One lysine, in an Ala-Met-Lys-Leu turn, distinguishes this site on the biotin carboxyl carrier protein of acetyl-CoA carboxylase from Bianquea renquensis: in this family, it is the residue that carries biotin. All structures and binding effects described here were computed, not measured in a laboratory.

Target sequence: MRRYNAMPSTEKRTAEEGYSVDEIKAIMREAASLRLSEVTIEGRDTKICIKTGAFIEESAMPVSPQEPASPAKETAVLDAHGKLITSPMVGTFYAASSPDTPPFVKVGDSVKKGQTLCIIEAMKLMNEIESDYTGIVKKILVSNEATVEYGQPLFEIEVTA

Starting 63-residue minibinder: GPPFSASSLADLKGLWRLTLKARDKNGEEHRMTVRGPDLTVEQILEAMRYFVEMVEAKEALAQ

The predicted pose of the binder on its target:
């Protein structure tokens, strides 16, 4: 095994491998650089949890108004449009977790911040898209199984609280 | 007994899960969960970068 220096092909585990040390380091560096508060990766026999201390500012006065619950966030925006939920990647939109299950949401449904609205499947990833707002689904802008692009609007949410 | 571990592995066998969390300038926490049968480092890094861009964009609009 001495044929290599130290740059093996960075195997992408093919079945039961985890990540190499160099790969974990790359993830940790990027998470710290981006100031993510947590990155958790769970797989076959690998579980990696990286917490970076949540430094992104959280404003020194995190005290207050946490959730004034008021719709103030839509200051002048209120008349602009509803709030949009966009796709984080190119892929295929699925309105439900499987063909056999009802859609996650439909137009007119109330949704809460953090509630799963759909899945975008790309290549080998299924990204659960969660609502960023509490409100009412005003429009669903793509059809089930439609291809979507990075940044493409998927839902319009009328924020109500 | 028999294998409860085998049953766990079956659940994770083809699906990795990546959960990202960040807190924006307004103190709001954001989260993104991605799954896939093969979650390469490149995919993880791209997801992390995209997640932050989305958080920043939303934070600027929500202001």
């Amino acid at each position: 095994m001495r044929r290599y220096n130290a740059m093996p092909s960075t195997e992408k585990r093919t079945a039961e491998e985890g990540y190499s040390v160099d790969e974990i380091k790359a993830i940790m560096r990027e998470a710290a650089s981006l100031r993510l508060s947590e990155v958790t990766i769970e797989g076959r026999d690998t579980k990696i949890c990286i917490k970076t201390g949540a430094f992104i500012e959280e404003s020194a006065m995190p005290v207050s108004p946490q959730e004034p619950a008021s719709p103030a966030k839509e200051t002048a925006v209120l008349d602009a449009h509803g709030k949009l939920i966009t796709s984080p990647m190119v892929g295929t939109f699925y309105a439900a977790s499987s063909p056999d299950t009802p859609p996650f949401v439909k137009v007119g449904d109330s949704v809460k911040k953090g509630q799963t609205l759909c899945i975008i499947e790309a290549m080998k990833l299924m990204n659960e898209i969660e609502s960023d707002y509490t409100g009412i689904v005003k429009k669903i802008l793509v059809s089930n199984e439609a291809t979507v692009e990075y940044g493409q609007p998927l839902f319009e949410i009328e924020v109500t609280a | 007994g028999p294998p409860f571990s085998a049953s766990s592995l079956a659940d994770l066998k083809g699906l990795w899960r990546l959960t990202l969390k960040a807190r924006d300038k307004n103190g709001e926490e954001h989260r993104m969960t991605v799954r896939g049968p093969d979650l390469t480092v490149e995919q993880i890094l791209e997801a992390m970068r995209y997640f932050v861009e989305m958080v920043e964009a939303k934070e600027a609009l929500a202001q």

The binder's first strand paired with the target's Ser37 to Glu42, and its second with the target's Met126 to Glu128, just past that lysine, Lys124. Its second helix lay against the target's Ile27, Leu34 and Leu36. Each mutant carried substitutions in the binder and was built on the best design so far, called the reference.

The first mutant combined Leu20 to Met, Gly36 to His and Gln43 to Glu. Benchmarked against the starting design, it ranked about equally for predicted binding. His36 hydrogen-bonded to the backbone of target Lys124, but position 20 lost its packing on target Val39, and position 43 on target Leu125. Gains and losses may have cancelled, and the reference stayed unchanged.

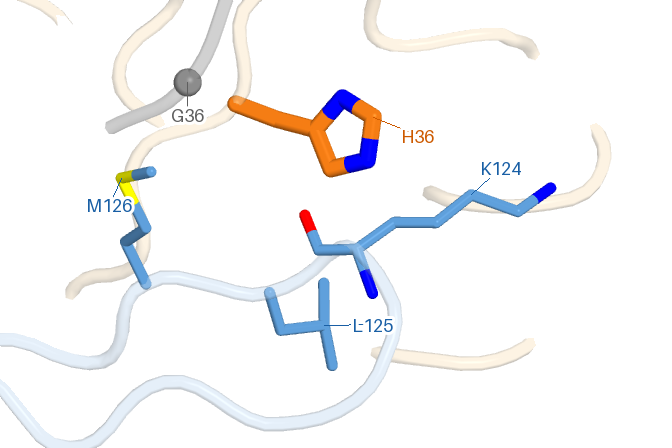
Gly36 to His beside target Lys124, Leu125 and Met126, with the old side chain in gray, the new in orange and target residues in blue. These views use one predicted model apiece and draw its polar contacts as dashes; the discussion ignores those that don't recur across predictions.

Asp24 to Ser, Leu39 to Tyr and Met48 to Arg were together classed as strongly affinity-reducing in the prediction. No reliable pose emerged. Met48 had nestled among the target's Ile27, Glu30, Ala31 and Leu36, a mostly nonpolar patch where a charge would plausibly be costly, though the other substitutions may have contributed.

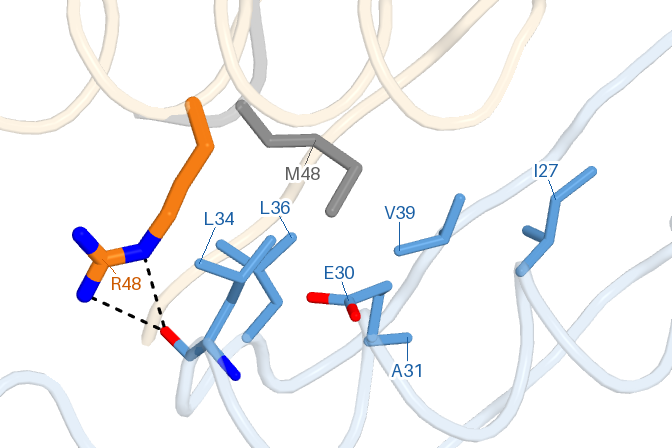
Met48 to Arg, with target Ile27, Glu30, Ala31, Leu34, Leu36 and Val39.

For Arg17 to His, Lys25 to Leu and Met48 to Phe, predicted affinity was compromised. Phe48 reached more of the nonpolar patch, but His17, while keeping the strand pairing, gave up the salt bridge to target Glu42. Position 25 made no lasting contact either way. The extra packing apparently could not cover the losses.

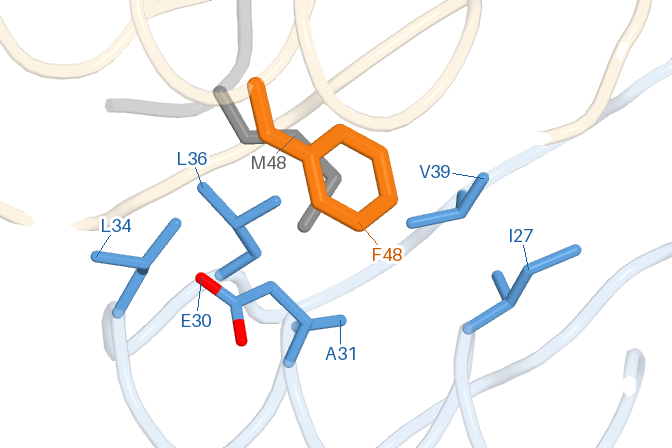
Met48 to Phe among target Ile27, Glu30, Ala31, Leu34, Leu36 and Val39.

Modeled next were Phe4 to Tyr, Leu12 to Tyr and Val34 to Thr, which appeared to enhance binding. Leu12, in a loop, had lacked a steady partner; Tyr12 packed on target Ser97, Ile119 and Met126 and hydrogen-bonded to target Glu128. Thr34, similar to valine in shape but bearing a hydroxyl, bonded to target Asn127 and the Met126 backbone. Tyr4 only brushed the target. The credit could not be divided, and all three entered the reference.

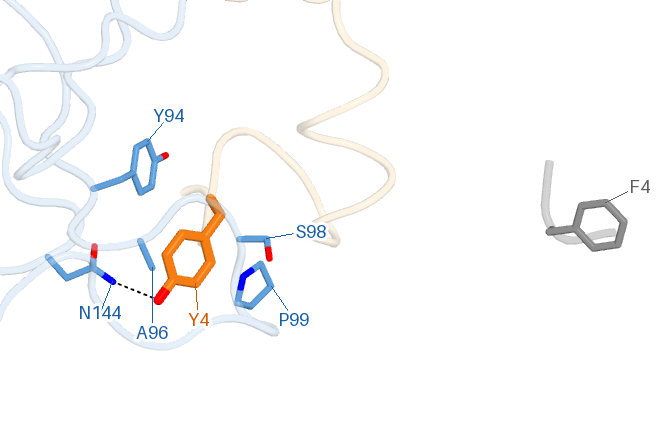
Phe4 to Tyr near target Tyr94, Ala96, Ser98, Pro99 and Asn144, with the old binder laid onto the new pose.

Against this new reference, Gly1 to Ala, Pro2 to Gly and Leu20 to Tyr ranked lower for predicted binding. Position 2 lost a backbone hydrogen bond to target Tyr94. Tyr20, like methionine earlier, failed to pack on target Val39, suggesting that leucine fitted this strand position better.

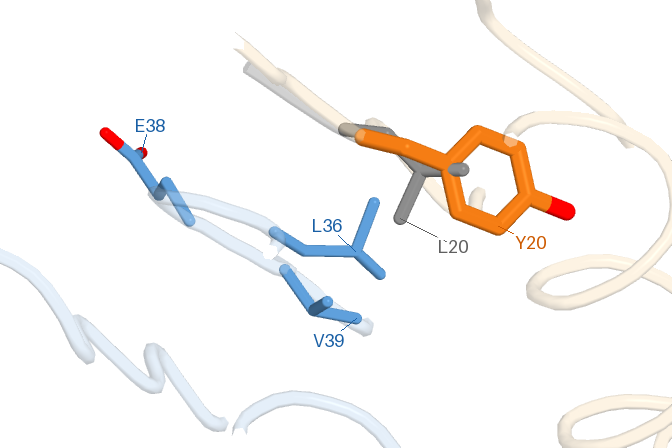
Leu20 to Tyr, with target Leu36, Glu38 and Val39.

The mutant with Ser8 to Met, Lys21 to Arg and Tyr50 to Met was predicted to be affinity-enhancing. From the first helix, Met8 packed on target Met126, a nonpolar contact that serine had not made. Arg21 preserved the strand pairing and the salt bridge to target Glu38, while Met50 kept target Met89 but released Pro88. The added packing offered a plausible explanation, and all three substitutions were carried forward.

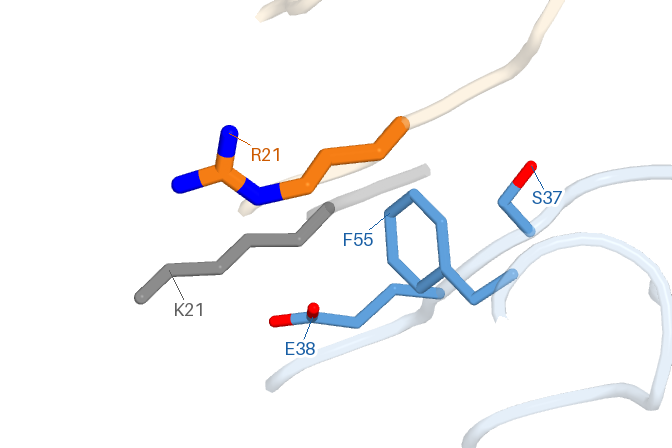
Lys21 to Arg beside target Ser37, Glu38 and Phe55.

With Asp11 to Ser, Thr40 to Val and Phe51 to Lys, computed affinity was severely compromised. Ser11 picked up target Met126, and Val40 hardly engaged. Lys51 hydrogen-bonded to target Asn127 but abandoned target Leu36. Trading a hydrophobic ring for a charge in the second helix probably cost more than that bond returned.

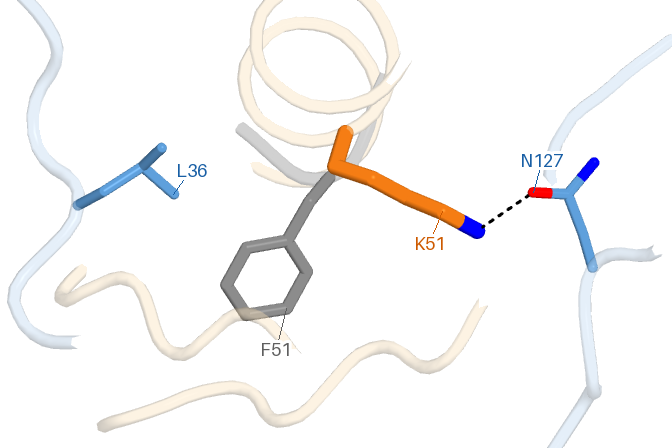
Phe51 to Lys, with target Leu36 and Asn127.

Leu15 to Ser, Ala22 to Asp and Gln43 to Asn appeared in the model to impair binding greatly. Asp22 bonded to target Ser37 but put a carboxylate against the hydrophobic target Leu36. The shorter Asn43 lost glutamine's hydrogen bond to the backbone of target Met123. Either could have hurt, whereas position 15 had only grazed the target.

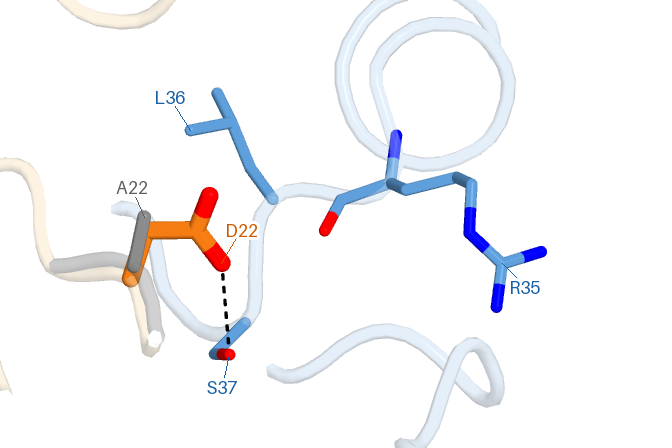
Ala22 to Asp beside target Arg35, Leu36 and Ser37.

Compared with the reference, Met8 to Phe, Thr19 to Tyr and Thr40 to Asn ranked far lower for predicted binding. The complex could not be modeled with confidence, so no new contacts could explain this. Previously, Met8 had rested on target Met126 and Thr19 had paired with target Thr40.

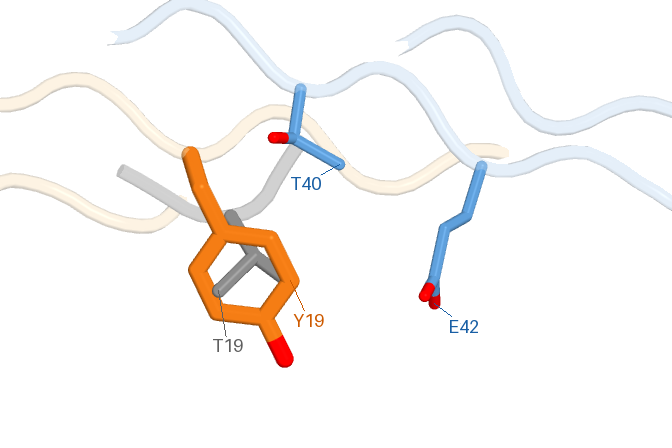
Thr19 to Tyr, with target Thr40 and Glu42.

Met8 to Thr, Ala22 to Met and Thr34 to Val received a predicted classification of affinity-reducing. Thr8 no longer reached target Met126, and Val34 kept its packing but had no hydroxyl for target Asn127. Met22 found no partner beyond target Leu36, which alanine already touched.

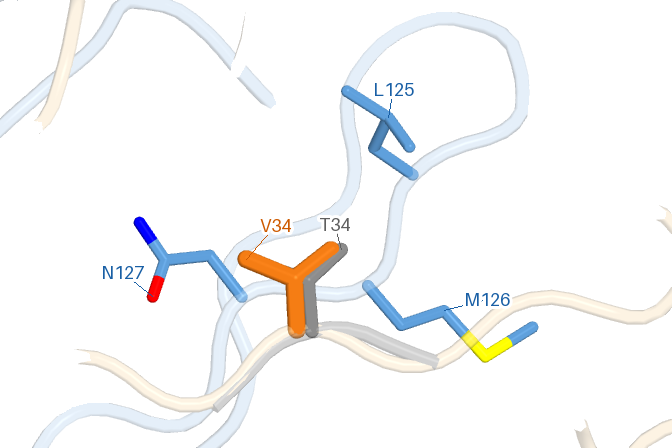
Thr34 to Val beside target Leu125, Met126 and Asn127.

Expected affinity for Pro2 to Val, Tyr4 to Ile and Thr34 to Asn was diminished. Tyr4 had by then settled on target Tyr94, Ser98 and Pro99, with a hydrogen bond to the Ala96 backbone. Ile4 exchanged these for a backbone bond to target Tyr94 and packing on Glu121. Asn34 scarcely met target Asn127, so polarity alone seemed insufficient there.

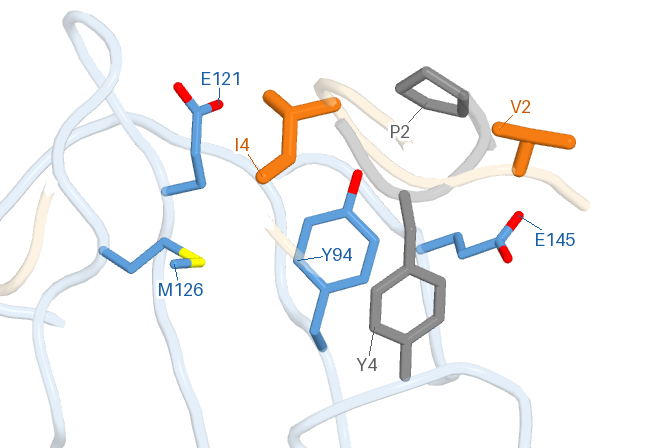
Tyr4 to Ile and Pro2 to Val, with target Tyr94, Glu121, Met126 and Glu145 and the old binder laid onto the new pose.

When Arg23 to Phe, Thr33 to Gln and Phe51 to Ile were modeled, they appeared to weaken binding drastically. No trustworthy pose was found, leaving the cause open. Arg23 had been peripheral, but Thr33 had paired with target Glu128 and Phe51 had covered target Leu36.

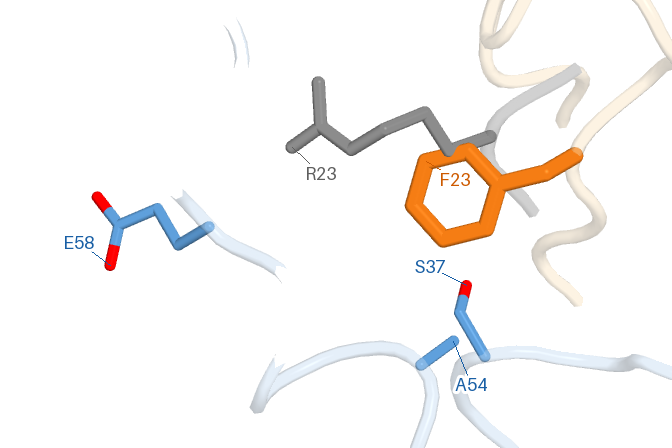
Arg23 to Phe, with target Ser37, Ala54 and Glu58.

Pro2 to Asn, Arg21 to Phe and Glu29 to Phe placed below the reference in predicted binding. Positions 2 and 29 stayed clear of the target. Phe21 retained the strand pairing and packing but could not form a salt bridge with target Glu38, the most visible loss.

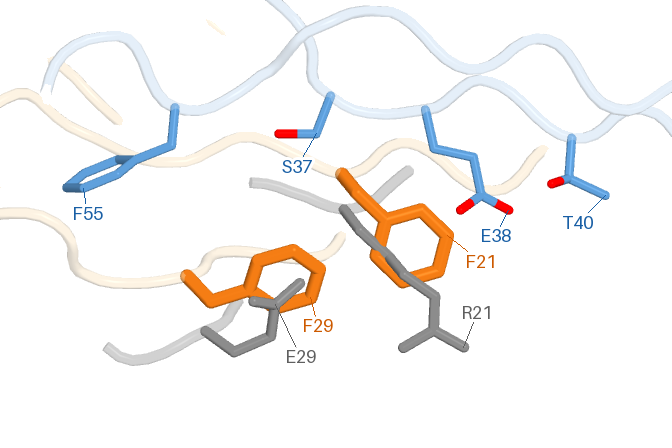
Arg21 to Phe and Glu29 to Phe, with target Ser37, Glu38, Thr40 and Phe55.

Thr19 to Ser, Thr34 to Ser and Gly36 to Gln were computed to be sharply affinity-reducing. Gln36 bonded to the backbone of target Lys124, but the pose shifted and Met8 left target Met126. Both serines kept their hydrogen bonds, yet Ser34 lost packing on target Leu125 and Asn127. Threonine's branched side chain, which favors strands, may have mattered alongside its hydroxyl.

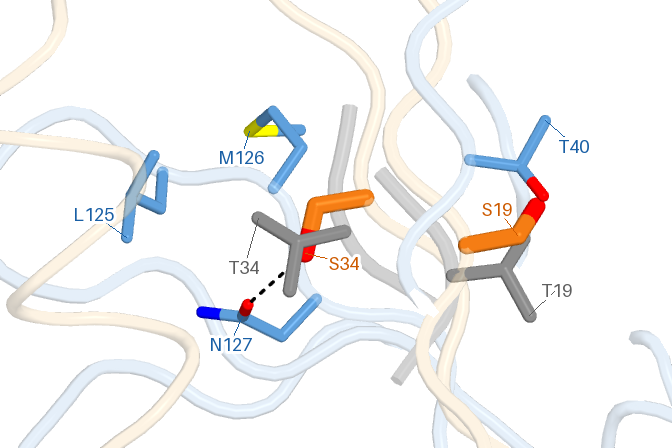
Thr34 to Ser and Thr19 to Ser, with target Thr40, Leu125, Met126 and Asn127.

The predicted affinity of Thr19 to His, Arg21 to Lys and Arg23 to Lys was badly compromised. Local contacts did not explain this: His19 still paired with target Thr40, and Lys21 still bridged to target Glu38. Elsewhere, Tyr12 lost target Ser97 and Ile119, hinting at a less direct effect.

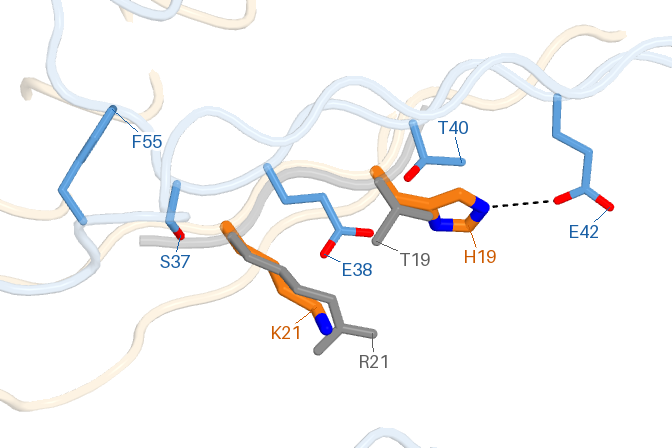
Arg21 to Lys and Thr19 to His, with target Ser37, Glu38, Thr40, Glu42 and Phe55.

Modeling Pro3 to Ile, Arg21 to Gln and Arg35 to His suggested heavily impaired binding. Strand pairing survived, but the salt bridges to target Glu38 and Glu128 disappeared, as did position 3's backbone bond to target Tyr94. His35 hydrogen-bonded to target Glu128, probably a poor replacement for a full positive charge.

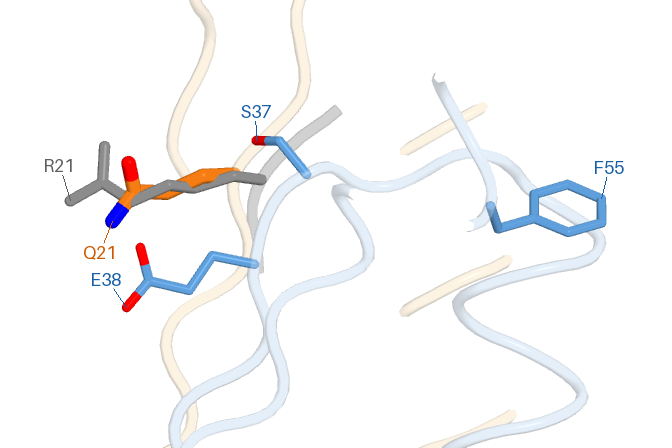
Arg21 to Gln beside target Ser37, Glu38 and Phe55.

Set against the reference, Asp11 to Gly, Thr34 to Val and Leu61 to Val ranked lower for predicted binding. Positions 11 and 61 had little or no target contact. Val34 again forfeited the hydrogen bond to target Asn127, supporting a role for the hydroxyl without isolating it.

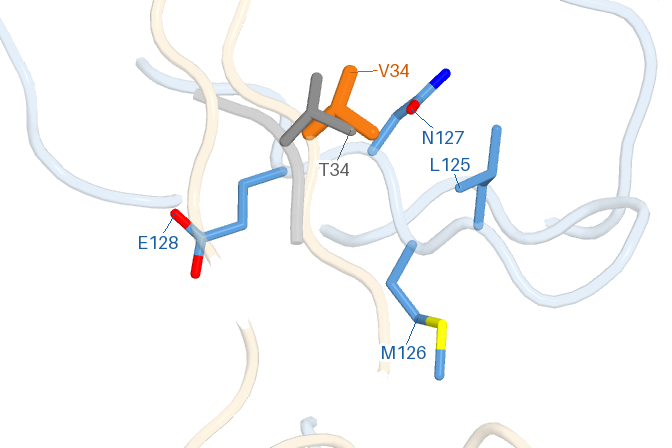
Thr34 to Val, with target Leu125, Met126, Asn127 and Glu128.

The best design overall was therefore the sixth mutant, carrying Tyr4, Met8, Tyr12, Arg21, Thr34 and Met50. Its predicted binding was far better than the starting design's, and its interface was modeled with confidence.

Final sequence: GPPYSASMLADYKGLWRLTLRARDKNGEEHRMTTRGPDLTVEQILEAMRMFVEMVEAKEALAQ

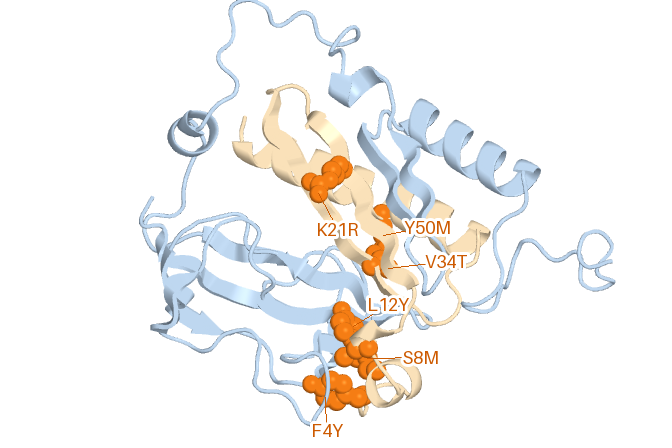
The final complex, with the target in pale blue, the binder in pale orange and side chains that differ from the start as orange spheres.

Although substitutions were always tested in groups, the predictions favored a consistent picture. Two binder strands paired with the target, with arginines at 17, 21 and 35 meeting target Glu42, Glu38 and Glu128. Threonine was preferred at 19 and 34, the latter both packing on and bonding to target Asn127. Binder Tyr4 lay on the target's Tyr94 to Pro99 stretch, while Met8 and Tyr12 covered target Met126. Nonpolar binder side chains, including Trp16, Leu20, Ala22, Ile44, Met48 and Phe51, faced the surface formed by target Tyr19, Ile27, Leu36, Val39 and Ile41. The predictions disfavored mutants that put charge at 22, 48 or 51, removed the salt bridges, or replaced Thr19 or Thr34.